# Fitting a helical minibinder to a DUF4160 protein

How does a small protein cover a hydrophobic surface that has acids, histidines and exposed backbone around its edges? Burying nonpolar side chains is favorable, but burying a polar group without a partner is costly. This is the problem that a DUF4160 domain-containing protein from Bacteroidota poses to a 79-residue minibinder. Nothing here is measured in a lab: every structure and every effect is a computational prediction.

Target sequence: MPKIFEYLGILIFFYSNEHEPIHVHAKKGEFESRAAFYIANGVISEIKVTEVKGSKPIIGNDLKDFELFLENYADKIVEKWINYFVYHRNVEFEKITKRLK

Starting binder: MNLSKKFMNYAKSAAEFIAEGFVKLLGITDEKEALKAFKKFIYRMAKKSGELEPSEEDAQELLSEFKKYFEKFLKEANQ

The predicted pose of the binder on its target:
Amino acid sequence: MPKIFEYLGILIFFYSNEHEPIHVHAKKGEFESRAAFYIANGVISEIKVTEVKGSKPIIGNDLKDFELFLENYADKIVEKWINYFVYHRNVEFEKITKRLK
Amino acid sequence: MNLSKKFMNYAKSAAEFIAEGFVKLLGITDEKEALKAFKKFIYRMAKKSGELEPSEEDAQELLSEFKKYFEKFLKEANQ
């Protein structure tokens, strides 16, 4: 499963080819969460962070950092997703070292 | 029809998402190229999901859905 971003020690990667909305996984240490992208009328209408069965969820300040990353990088995540899953292209791993607002 | 209802619903949602990404994020505006890429994606995902190979009817339904979204987003991009 390709790594696509790292933000403040949170690793973001593609994981699943299941029958679900487009989603990414995030890991920091032993903690793991999932973010699912929901689409309405051709736009991302919601990004929902949920738990991964059998893993401790990302919480607290790390969750806030992850959520802010998702808000800022939603379009780039979608672009990487299409390149990887639709075009079978290798996707670039990007490390984001600047704190987002 | 060879594809499950669950997969068909997924594929229709993916059609909208991919069509928008092609037009707005990747700048892909050639409809023949877009349909070819989407068709390859559908066949690949059906196989990965344990579905039967799409019938011609399944494929045409999904391609028609994708085409509607693709043309919609192209029109919006030109406004």

Each step edits the baseline, the best design so far, and its edits carry forward only if the variant ranks higher. Target residues are always identified as such; all others belong to the binder.

## Around target Y87

Q: Step 1 makes A37W in binder helix 2. What does the extra bulk do?

A: It brings a large predicted loss. A37 rests against target Y87, whereas the tryptophan variant cannot be placed reliably on the target. The likely reading is that there is too little room for an indole ring.

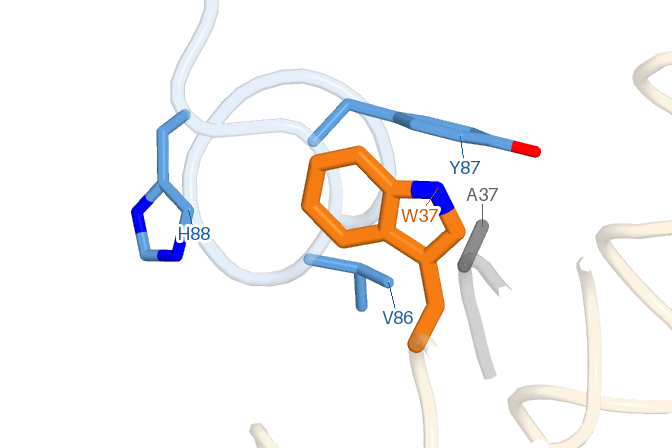
A37W beside target V86, Y87 and H88, with the old side chain gray, the new one orange and target residues blue. Only one of the repeated predictions is pictured each time, with dashes for its possible hydrogen bonds; the description keeps to bonds found in a majority of the models.

Q: How does L26R, in helix 1, fare in step 2?

A: The variant is predicted to bind worse. L26 lies against target E79, I82 and Y87. Arginine might seem a good partner for the glutamate, but no dependable complex emerges, perhaps because the other neighbors need a nonpolar surface.

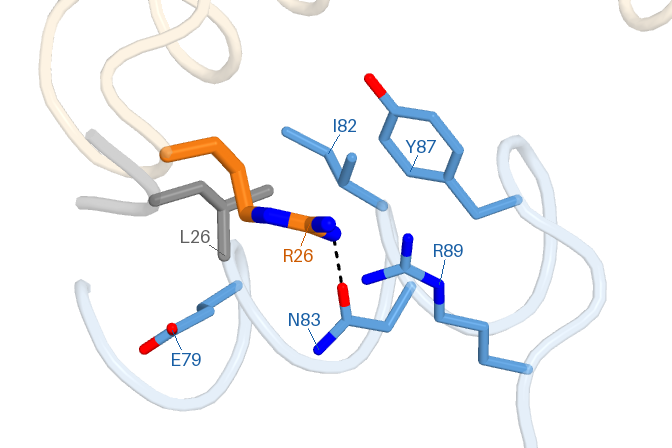
L26R among target E79, I82, N83, Y87 and R89.

Q: Step 3 combines F22Y/L26K/K67E. What follows?

A: This design comes out far behind in the prediction. F22 contacts target I82, V86 and Y87, sharing a patch with L26, while K67 in helix 3 has no lasting contact. The variant's binding geometry is uncertain. Added polarity on that patch is a plausible cause, though no single edit can be blamed.

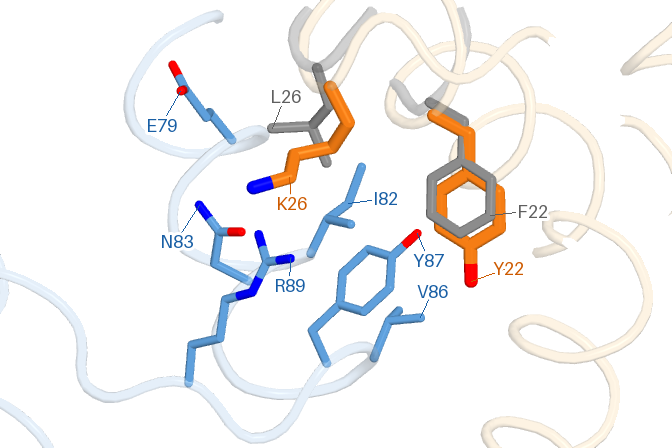
F22Y/L26K laid onto the earlier design's pose, near target E79, I82, V86 and Y87.

Q: Step 4 places I28Y in the loop after helix 1. What is the effect?

A: It is expected to reduce affinity. I28 touches target Y87, and although aromatic rings can stack, the tyrosine variant has no convincing bound arrangement. The larger ring may fit this corner poorly.

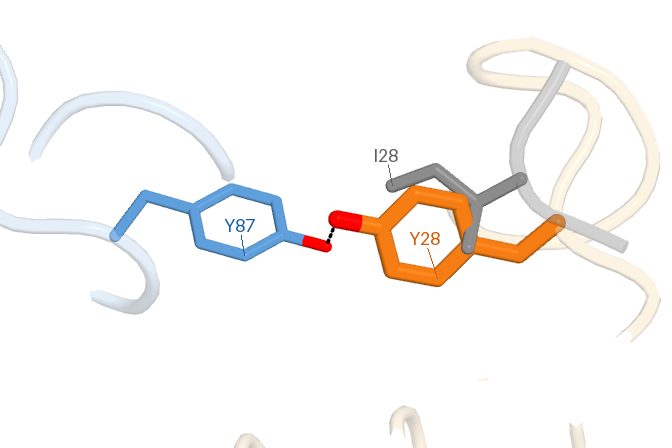
I28Y next to target Y87.

Q: What about F22M, in helix 1, for step 5?

A: It gives a predicted gain and enters the baseline. Phenylalanine reaches target I82, V86 and Y87, while methionine keeps only the tyrosine. E16 also loses its hydrogen bond to the backbone of target N41. These contacts do not explain the gain, though a flexible side chain might let its neighbors settle better.

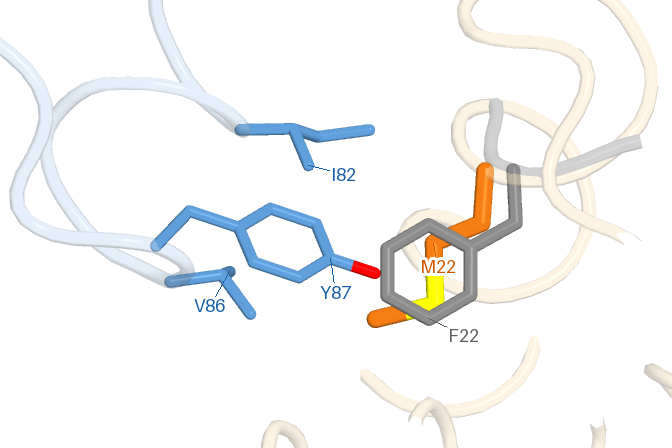
F22M facing target I82, V86 and Y87.

## Helix 1 and the hydrophobic face

Q: Step 6 adds hydroxyls in helices 1 and 3 with F17Y/F73Y. Which way does it go?

A: The pair is predicted to bind better, and both edits carry forward. Y17 retains target I22, I39 and W81 but leaves target V78. Where F73 sits against target G42, Y73 only grazes target N41 and G42. Neither hydroxyl shows a hydrogen bond to the target, so the cause is unclear.

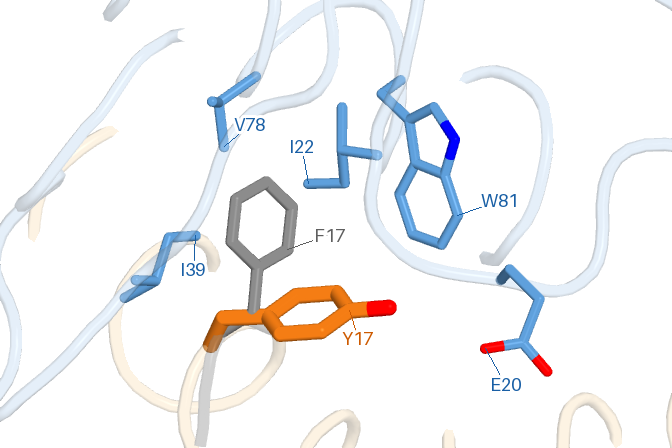
F17Y among target E20, I22, I39, V78 and W81.

Q: Step 7 applies M22F to this new baseline. What happens?

A: The result is expected to be a much weaker binder. The ring regains target I82 and V86 while keeping target Y87. As in step 5, the residue with the wider reach ranks lower, so touching more of the target need not mean fitting it better.

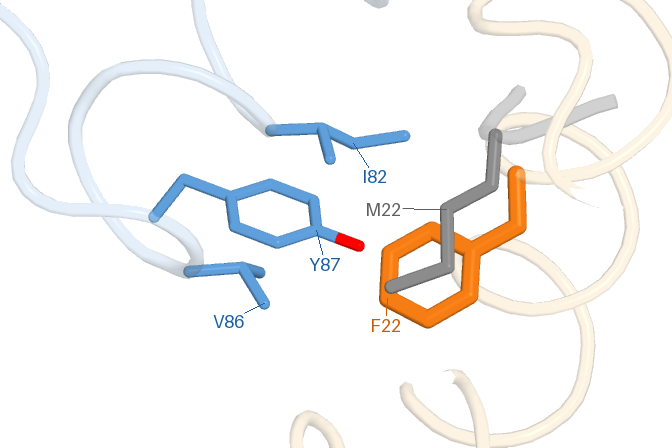
M22F beside target I82, V86 and Y87.

Q: Where does step 8, M22L/Y73F, land?

A: It comes out behind in the prediction. Leucine contacts target Y87 as methionine does, and F73 returns to target G42. Elsewhere, E20 gains a hydrogen bond to the backbone of target V43, and R44 loses its bond to target H88. The effects of the two edits cannot be separated.

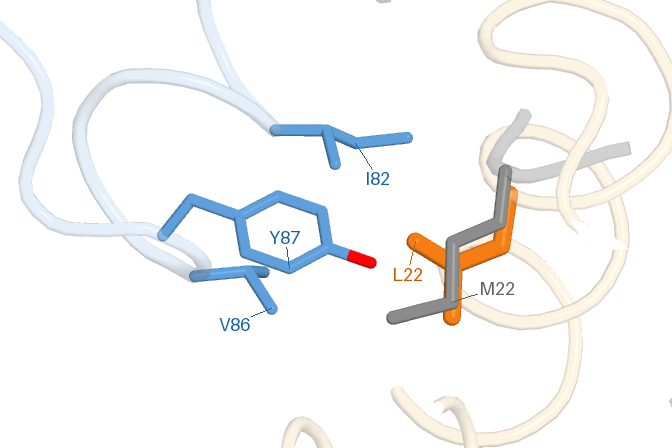
M22L with target I82, V86 and Y87.

## Along the target helix

Q: Step 9 makes F41V in helix 2. How does the smaller side chain do?

A: It is predicted to bind far worse. F41 spans target W81, F85 and V86, but valine reaches only the last of these. Losing contact with the aromatic pair probably accounts for the drop.

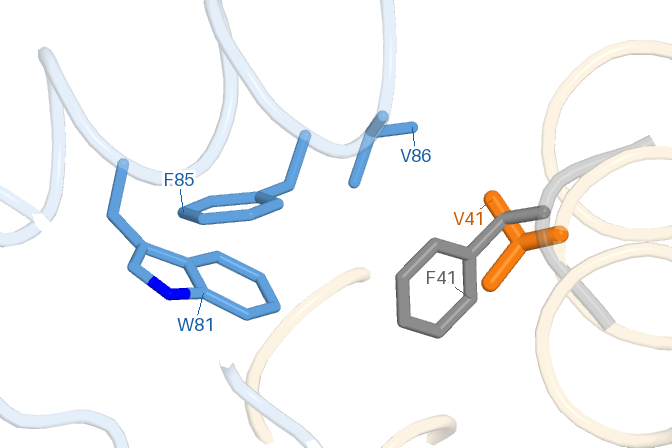
F41V opposite target W81, F85 and V86.

Q: What comes of L25E/F41W in step 10?

A: The predicted loss is large. In helix 1, L25 lies along target D75, V78 and E79. Glutamate gives up the valine and puts negative charge beside both acids, which suggests repulsion. However, W41 also loses target F85, so either edit may contribute. A new hydrogen bond from S49 to target H19 does not compensate.

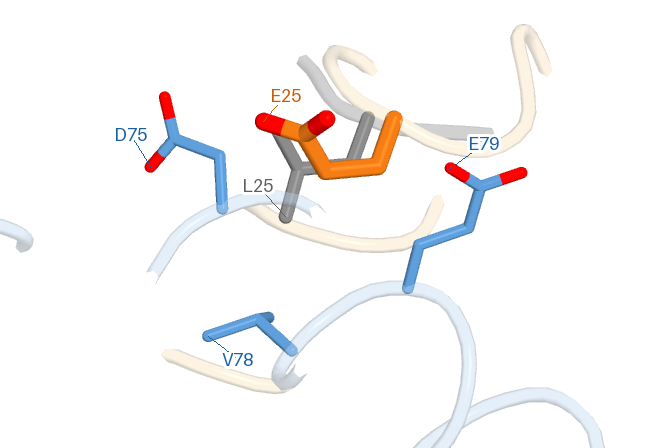
L25E near target D75, V78 and E79.

Q: Step 11 edits every helix, with L25V/R44G/Y73R. What is the net effect?

A: The set is expected to reduce affinity. V25 keeps target V78 and E79 but no longer reaches target D75. Glycine removes the hydrogen bonds from R44 to target H88 and the backbone of target F85 and V86, and it may also loosen helix 2. R73 meets target N41 and K24 meets target G42, apparently without making up the difference.

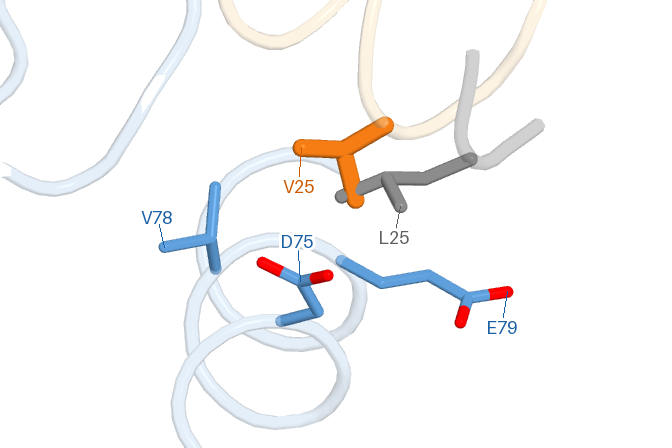
L25V alongside target D75, V78 and E79.

Q: How does step 12, I18V/A37V/R44D, compare?

A: Predicted binding is about unchanged, so the baseline stays. Position 18 in helix 1 loses target W81 but keeps target V86, which V37 now touches along with target Y87. D44 hydrogen-bonds to target H88 without arginine's backbone bonds. Each edit may be mild, or their effects may cancel.

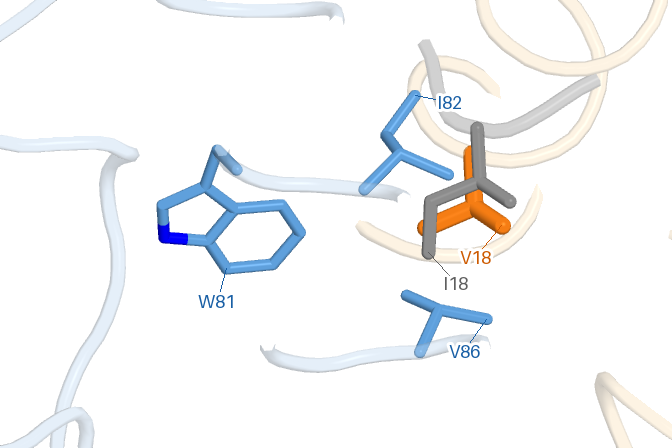
I18V near target W81, I82 and V86.

Q: Step 13 is L26F alone. What does an aromatic ring do here?

A: It comes out far behind in the prediction. F26 keeps target E79, I82 and Y87 and adds target N83. Meanwhile, M22 and A37 both lose target Y87, and L25 loses target D75. The ring seems to pry its neighbors away. Together with step 2, this suggests that position 26 needs to be both compact and nonpolar.

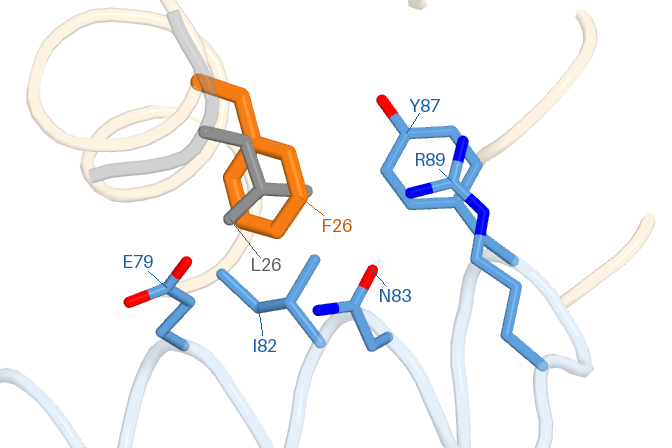
L26F among target E79, I82, N83, Y87 and R89.

Q: And F41Y, in step 14?

A: The prediction is roughly level, and the edit is not kept. Tyrosine preserves the contacts with target W81, F85 and V86 and hydrogen-bonds to target N17, while M45 picks up target E18. The ring appears to be what matters; the new bond may merely repay the cost of removing water from the hydroxyl.

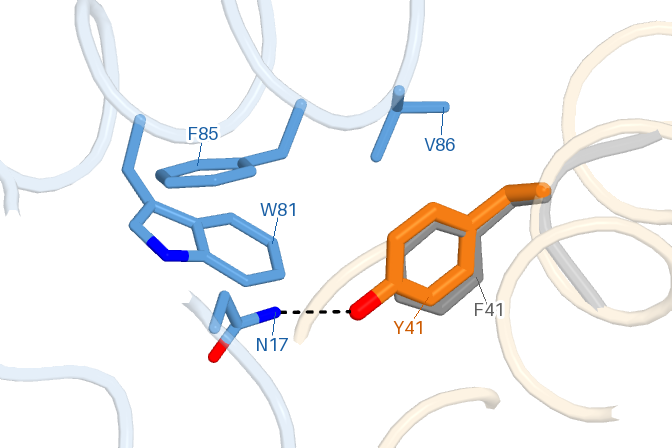
F41Y with target N17, W81, F85 and V86.

## Helix 1 and the target's strands and loops

Q: Step 15 combines Y17F/E20K/Y73N. What results?

A: The variant is expected to be a stronger binder and becomes the baseline. F17 keeps target I22 and I39 and trades target W81 for target G42 and V78. Position 20 shifts from target G42 to target V43, and N73 has no persistent contact. Y10 also loses target H19, and L25 loses target E79. Removing an acid near the target's acidic helix might help, but no edit is isolated.

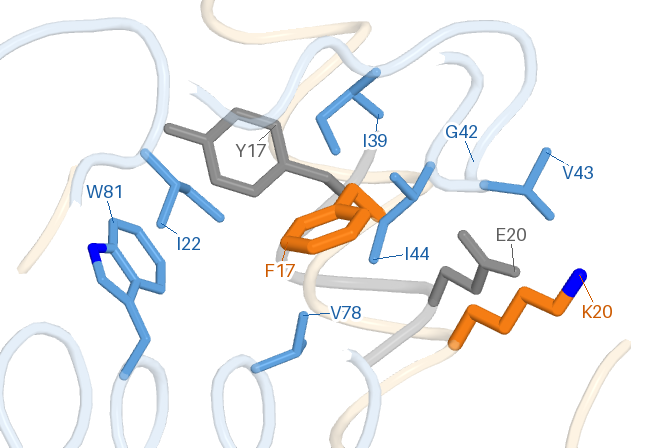
Y17F/E20K near target I22, I39, G42, V43, V78 and W81.

Q: What does F17I/L26F/K48E do in step 16?

A: It is predicted to bind worse. I17 keeps target I22 and I39 and exchanges target G42 and V78 for target P21. F26 again adds target N83, and position 48 in helix 2 only brushes the target with either charge. Y10 and A14 gain target P21 and E16 gains target I39, while K20 loses target V43. Step 13 makes L26F a suspect, though the other edits may matter too.

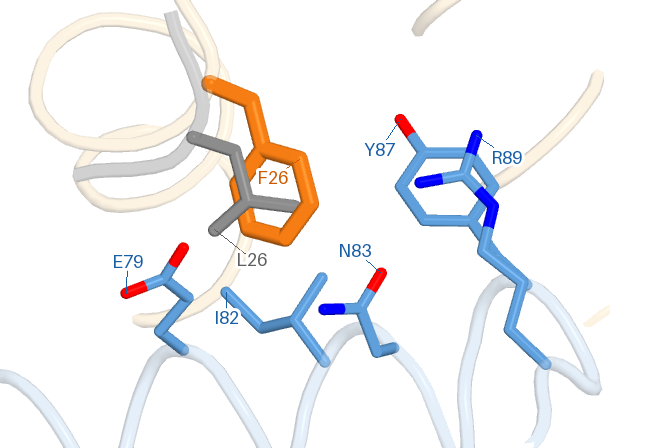
L26F beside target E79, I82, N83, Y87 and R89.

Q: Step 17 makes K20Y in helix 1. How does it rank?

A: The edit is expected to enhance affinity and is kept. Lysine touches target V43, whereas tyrosine lies against target I39 and G42 and hydrogen-bonds to target D75. Its ring and hydroxyl plausibly suit this border between nonpolar and acidic surface. Y10, S13 and A14 also settle onto target P21, while E16 gives up packing against target N41 and G42.

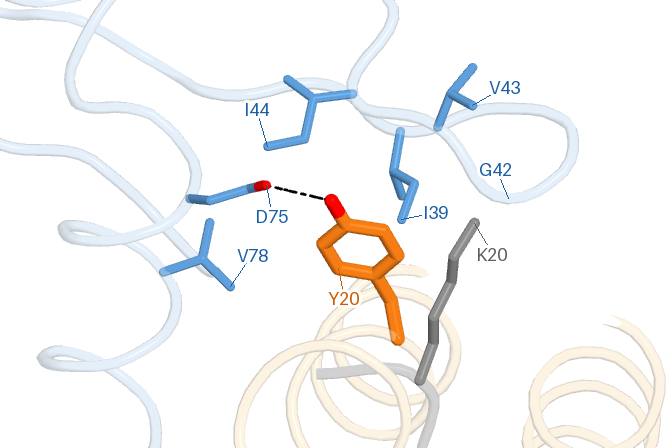
K20Y among target I39, G42, V43, I44, D75 and V78.

## The whole interface

The best design overall comes from step 17. It differs from the start by E20Y/F22M/F73N and is predicted to bind far better, with a confidently modelled interface.

Final binder: MNLSKKFMNYAKSAAEFIAYGMVKLLGITDEKEALKAFKKFIYRMAKKSGELEPSEEDAQELLSEFKKYFEKNLKEANQ

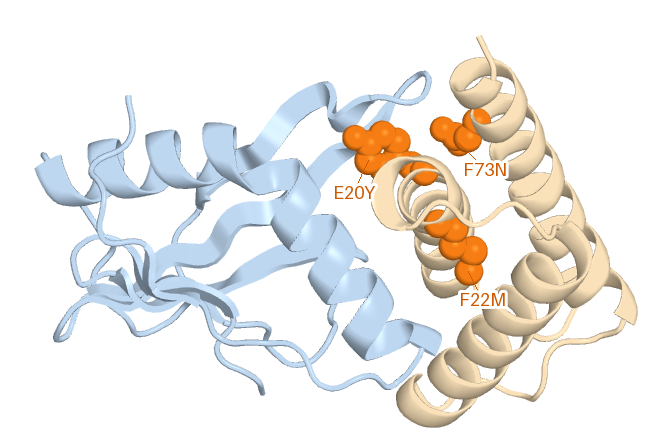
The final complex, with the target pale blue, the binder pale orange and side chains that differ from the start as orange spheres.

The predictions favor a hydrophobic center with carefully sized side chains. Phenylalanine or tyrosine at 41 covers target W81, F85 and V86, and both residues appear at 17 in improved designs, against target I22 and I39. Around target Y87, the preferred set is flexible M22, aliphatic L26 and I28, and a small residue at 37. I18 and L25 extend this cover along the target helix.

At the rim, the predictions favor tyrosine at 20, bridging target I39 and D75. R44 hydrogen-bonds to target H88, though aspartate is tolerated there in one combination, and position 73 needs no direct contact.

Single edits argue against tryptophan at 37, tyrosine at 28, phenylalanine at 22 or 26, arginine at 26 and valine at 41. With less certainty, combined edits suggest avoiding glycine at 44 and an acid at 25, where it would face target D75 and E79.